# Tuning a minibinder against VapB2, edit by edit

A tryptophan sits just past the end of a helix in VapB2, a putative antitoxin from *Pyrococcus abyssi*, offering its broad ring to a partner. That ring and the hydrophobic helical faces before it form the site for an 85-residue minibinder.

The target, possibly one domain of the full protein: MSKTITIADDVYYELVKMKGNKSFSELLRELIGKKKKGNLDILMIAFGTMSEEEVKEFKKKIKEVEEWINSWTPVS

The starting binder: PPESLEEKQKRAKKNMKEVSYLMVEGNAGSGSPEEGALKVLDKLDEIFDAADKEEREILIRLLENMIKLSPDVFGPLEEYVKSVQ

Predicted starting complex, target first:
Amino acid sequence: MSKTITIADDVYYELVKMKGNKSFSELLRELIGKKKKGNLDILMIAFGTMSEEEVKEFKKKIKEVEEWINSWTPVS
Amino acid sequence: PPESLEEKQKRAKKNMKEVSYLMVEGNAGSGSPEEGALKVLDKLDEIFDAADKEEREILIRLLENMIKLSPDVFGPLEEYVKSVQ
């Protein structure tokens, strides 16, 4: 059982470009389940590559950023 | 009564300090890198999903400045910023 949807031509061609050999249903399932996937991979790599010394420096930098946040004002 | 700009700024700052803490927690590694990364992204999604248009602009500017100030620390969030623009 299937449903039909109407989408803009530019969206259609972007989906075709991404789809490759998959069905549209397979692609859409991936996109629906993948909203966070790219950002997750980037952070996992960053978190997984730090030595103990790098973590120490990270903590110092975060403290400095937190102090900066306290003083920061957006344009107003 | 409508929430003031100052209240939105305070909340945005508090939320981004919590994101910074979760970045430390993910790198310090009591759990897996995946767990740490999910905590950061879940918090960011929560923050941005709850924000109205005005607070969202504050959050984006704040996060962009954090990346600019410390790209070695916050550079991994650059793709997230693009995704919420």

Nothing here is measured: the structures are computed, and every effect on binding is a judgment drawn from how a prediction rates the interface.

Binder helix 1 runs along the target's F58, I62 and I69, while helix 2 covers L40, L43, M44 and F47. Helix 3 meets that tryptophan, W72, and its neighbor W68, and helix 4 reaches from K61 to N39. Edited residues always belong to the binder, and the residues they touch belong to the target. Each mutant is made from the best design so far.

## G26→N/F74→W

G26 in helix 1 grazes the target's F47, and F74 in helix 4 rests against I62 and V65. For this binder, the pair is predicted to hinder binding slightly, so it is dropped. The mutant has no reliable modelled placement, leaving no contacts to inspect. Both edits add bulk, so crowding is one possibility.

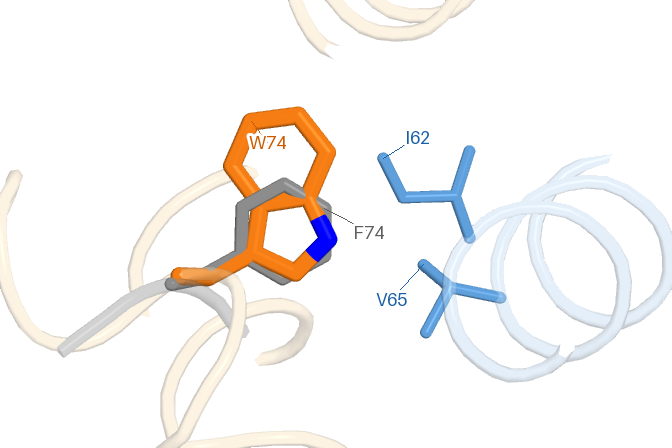
F74→W, with the old side chain in gray, the new one in orange, and target residues I62 and V65 in blue. These views use one predicted model apiece and draw its polar contacts as dashes; the discussion ignores those that don't recur across predictions.

## M23→V/D72→Y

M23 in helix 1 lies against L43, F47 and F58, while D72 in helix 4 forms a salt bridge with K61. This mutant's computed binding slightly underperforms the starting design, which stays. Its position on the target is also uncertain. Valine's shorter reach or the loss of the negative charge could be responsible.

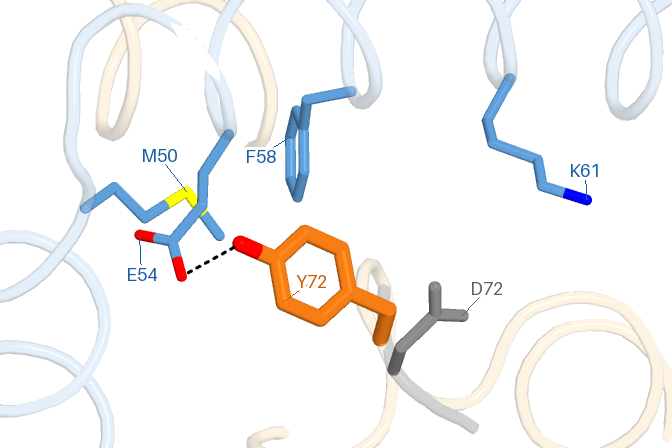
D72→Y beside target residues M50, E54, F58 and K61.

## M23→Y/E34→W/N65→E/D72→E

M23 and D72 change again, joined by E34 in helix 2, which touches M44, and N65 in helix 3, which touches W68. The mutant shows essentially unchanged predicted binding and is not kept.

Y23 holds F47 and F58 but lets go of L43, W34 adds L40, E65 gains a hydrogen bond to W72, and E72 preserves the salt bridge. Some packing disappears elsewhere, so gains and losses may cancel.

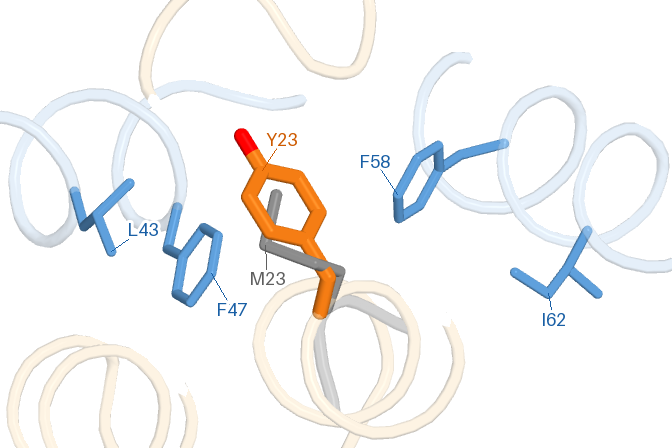
M23→Y among target residues L43, F47, F58 and I62.

## M16→I

M16 in helix 1 only brushes the target's I69. Under this edit, the interface is expected to become neither stronger nor weaker, and methionine stays. Isoleucine makes the same glancing contact, which suggests that it has little extra to offer here.

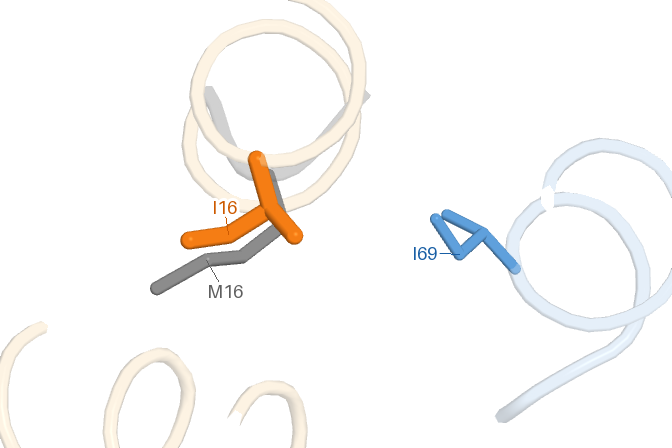
M16→I next to target residue I69.

## K13→M

K13 in helix 1 hydrogen-bonds to the backbone of I69, N70 and W72, and leans on I69 and W72. K13→M is worth a look, because on its own it impairs predicted binding. The mutant finds no dependable binding arrangement and is discarded.

A helix end exposes backbone carbonyls that suit lysine's charged amino group. Methionine has a similar length but cannot donate those hydrogen bonds, which probably explains the loss.

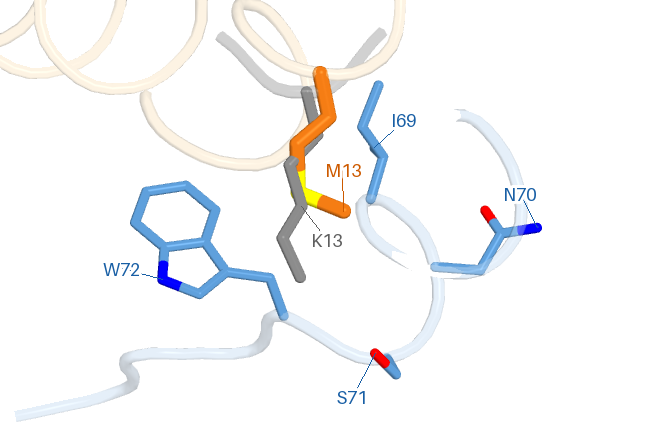
K13→M with target residues I69, N70, S71 and W72.

## S20→D/G26→A/L38→E/D42→N

In helix 1, S20 touches I62 and G26 skims F47. In helix 2, L38 contacts L40 and D42 pairs with K36. Modelled binding strength seems lower than for the best design so far, so the start remains.

The complex is too uncertain to reveal new contacts. Putting carboxylates beside the hydrophobic I62 and L40 is a plausible cost, though no edit can be singled out.

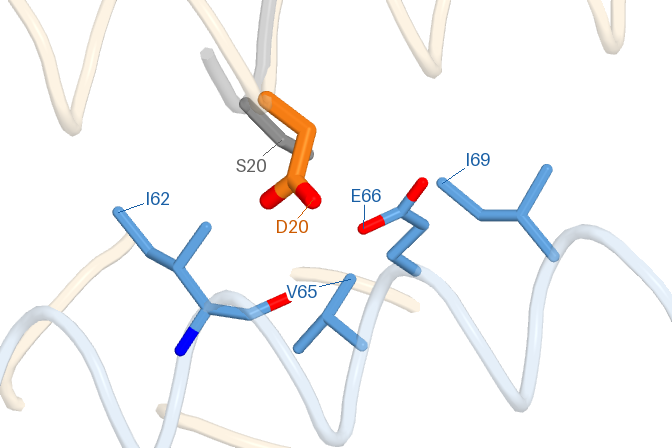
S20→D with target residues I62, V65, E66 and I69.

## K17→L/Y21→K/M66→G/L69→K

In helix 1, K17 touches I69 and hydrogen-bonds to N70, while Y21 hardly reaches E66. The binder's M66 in helix 3 meets V65 and I69, and its loop residue L69 meets V65 and W68. For this binder, the set is predicted to be binding-neutral and is left behind.

L17 lies against E66 and I69, K21 stays marginal, G66 only grazes W68, and K69 retains W68. The contacts do not explain why removing a whole methionine side chain is tolerated.

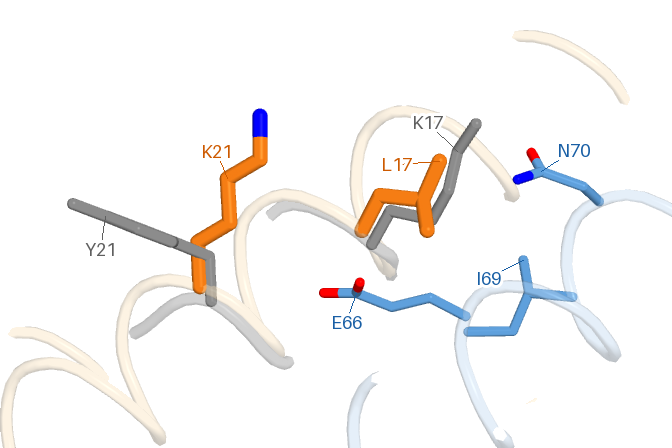
K17→L/Y21→K near target residues E66, I69 and N70.

## S20→L

S20 is a small polar residue in helix 1, in contact with the target's I62. The leucine mutant's predicted binding far outperforms the start, making it the best design so far.

L20 spans I62, V65, E66 and I69, and the binder's M16 settles against I69, although a few neighboring contacts slip. Leucine probably fills a largely hydrophobic space that serine leaves open. As the only edit, it earns the credit.

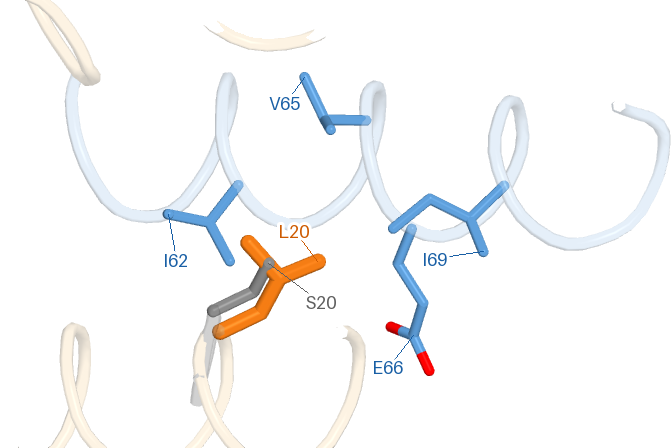
S20→L with target residues I62, V65, E66 and I69.

## Q9→E/V73→I

Q9 in helix 1 rests on P74, and V73 in helix 4 sits among F58, K61 and I62. The mutant shows about the same computed binding as the S20→L design, which stays. E9 keeps P74, while I73 keeps F58 and K61 but loses I62. These modest changes in shape seem to offer no better fit.

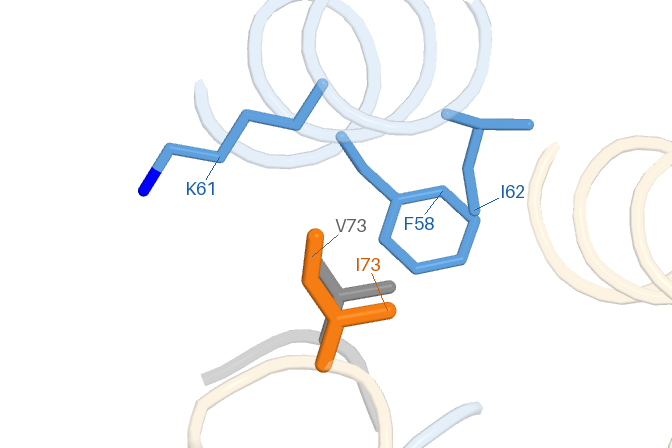
V73→I beside target residues F58, K61 and I62.

## K17→Q/M23→N/N27→S/V40→I

In helix 1, K17 now contacts E66, I69 and N70, M23 touches F47 and F58, and N27 touches both rings plus M50. V40 in helix 2 meets L43 and F47. Under these edits, the interface is predicted to become weaker, and none is kept.

Q17 retains the N70 hydrogen bond and I40 keeps valine's partners. However, N23 and S27 both lose F47, as do the binder's P33 and A37. Uncovering that ring is a likely cost.

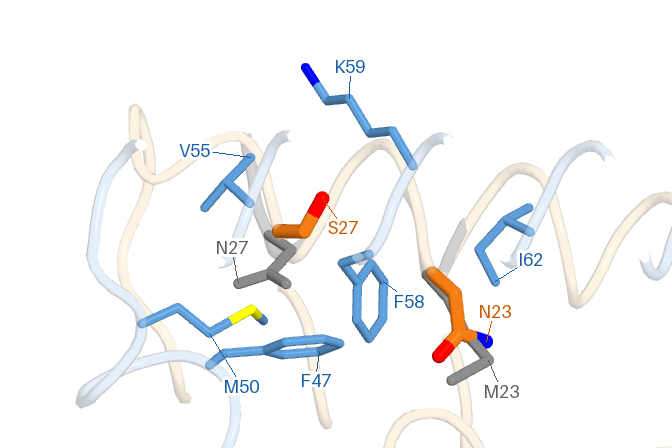
M23→N/N27→S with target residues F47, M50, V55 and F58.

## Q9→E/A12→L/L38→E/N65→I

Q9 touches P74, L38 touches L40, and N65 touches W68, while A12 in helix 1 has no consistent partner. This set is worth a look, because it changes the chemistry considerably without moving predicted binding. It is not carried forward.

E9 keeps P74 and L12 still has no partner. I65 adds W72, but E38 nearly leaves L40, perhaps an even trade.

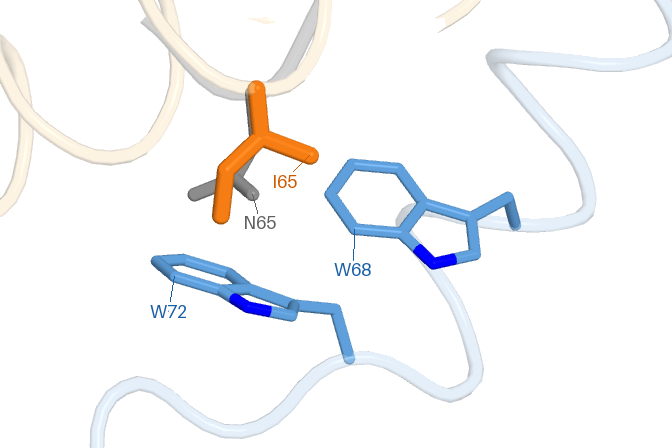
N65→I beside target residues W68 and W72.

## A37→G/L41→N

Both residues lie in helix 2, with A37 against L43, M44 and F47, and L41 against N39, L40 and L43. Predicted binding strength seems lower than for the best design so far, so both edits are dropped.

G37 makes only faint contacts, and N41 touches K36 and L40. Neither reaches L43. The pair probably removes too much hydrophobic surface, and glycine may also loosen the helix.

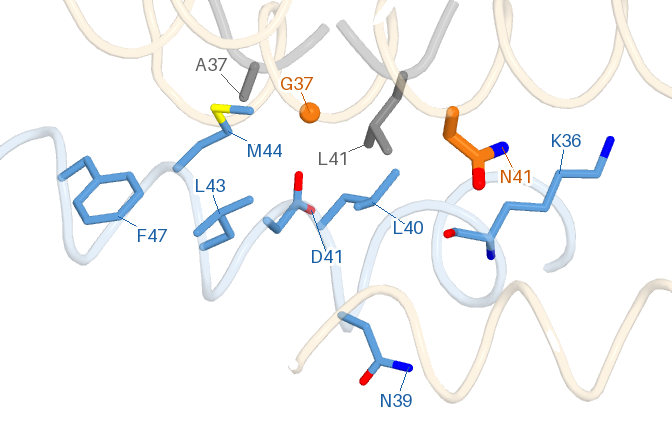
A37→G/L41→N with target residues including K36, L40, L43, M44 and F47.

## Q9→E/G26→A/D42→N/K53→E

Q9 rests on P74 and G26 brushes F47. In the current design, neither D42 nor helix 3's K53 has a lasting target contact. For this binder, the combination is predicted to help binding slightly, and all four edits join S20→L.

A26 now sits against F47 and N42 hydrogen-bonds to K36, while E9 keeps P74 and E53 remains unengaged. Either new contact could contribute. Both of those edits also appear in the weaker S20→D mutant, hinting that its acidic substitutions are the trouble there.

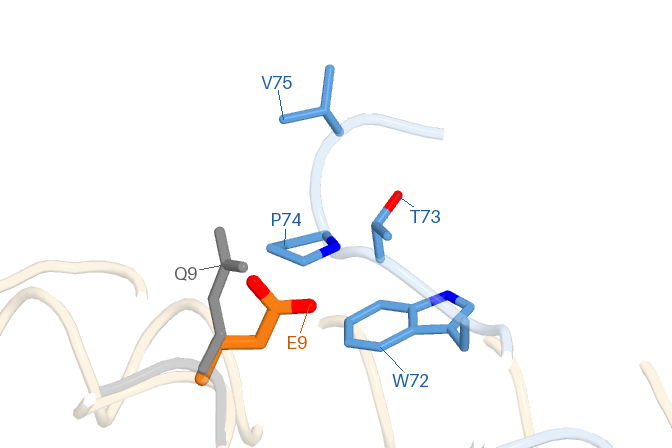
Q9→E near target residues W72, T73, P74 and V75.

## A37→Y/N65→W

A37 faces L43, M44 and F47, and N65 touches W68. This mutant's modelled binding outperforms the best design so far, and it takes over.

Y37 lies against L43 and F47, while W65 contacts both W68 and W72. Large rings plausibly bury more of these hydrophobic patches, though their shares cannot be separated. Glutamate and isoleucine at binder position 65 also reach W72 in neutral mutants, so merely touching it may not be enough.

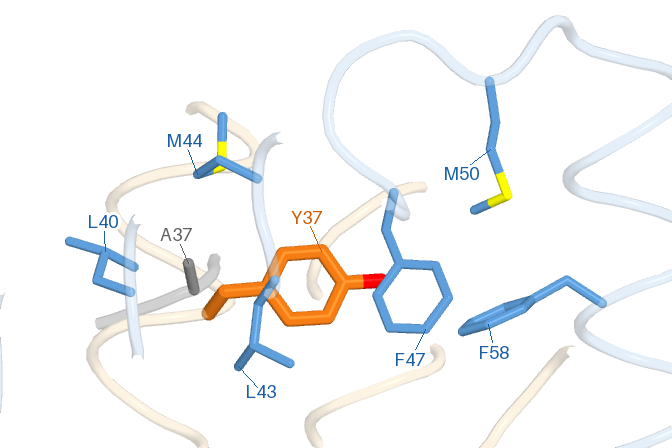
A37→Y among target residues including L40, L43, M44 and F47.

## L20→V/P33→S

L20 now contacts I62, V65 and E66, and P33 in helix 2 rests on M44. The pair is worth a look, because it greatly impairs predicted binding. Neither edit is kept.

V20 no longer reaches V65, and S33 scarcely meets M44. A need for leucine's reach would fit the earlier gain at position 20, but losing proline may matter too.

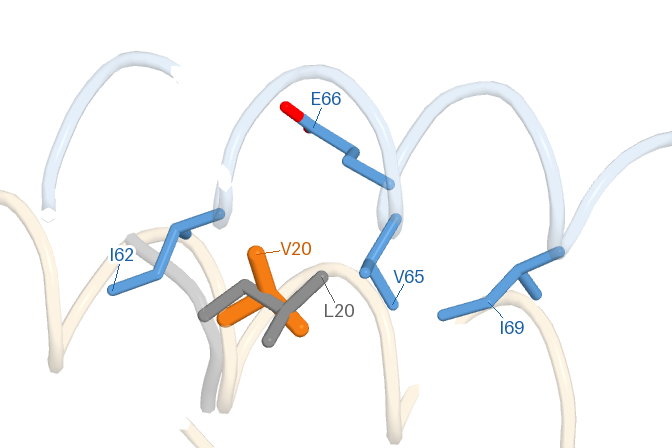
L20→V with target residues I62, V65, E66 and I69.

## The resulting design

The best design overall carries Q9→E/S20→L/G26→A/A37→Y/D42→N/K53→E/N65→W. Its predicted binding is far better than the start's, with moderate confidence in the modelled interface.

Its sequence: PPESLEEKEKRAKKNMKEVLYLMVEANAGSGSPEEGYLKVLNKLDEIFDAADEEEREILIRLLEWMIKLSPDVFGPLEEYVKSVQ

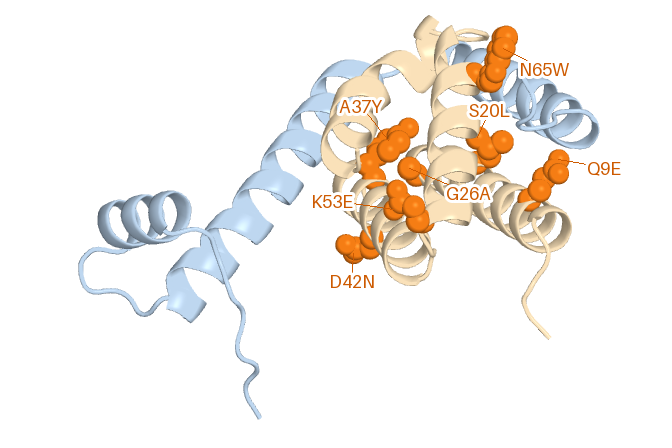
The final complex, with the target in pale blue, the binder in pale orange, and side chains that differ from the start as orange spheres.

## What VapB2 wants from a binder

The predictions most clearly favor leucine at binder position 20, reaching across the target's I62 and V65, and lysine at 13, bonding to the backbone around I69 to W72. They also favor aromatic residues at 37 and 65, tested as a pair, over L43/F47 and W68/W72 respectively. Less direct evidence supports leucine at 41, a large hydrophobic or aromatic side chain at 23, an acid at 72 facing K61, and perhaps alanine at 26 and asparagine at 42.

They disfavor a nonpolar replacement for K13 and, judging from combined edits, short or acidic residues at 20 and smaller or more polar ones that uncover L43 and F47. The favored binder covers the target's hydrophobic faces and keeps a hydrogen-bond donor where the target's helix ends.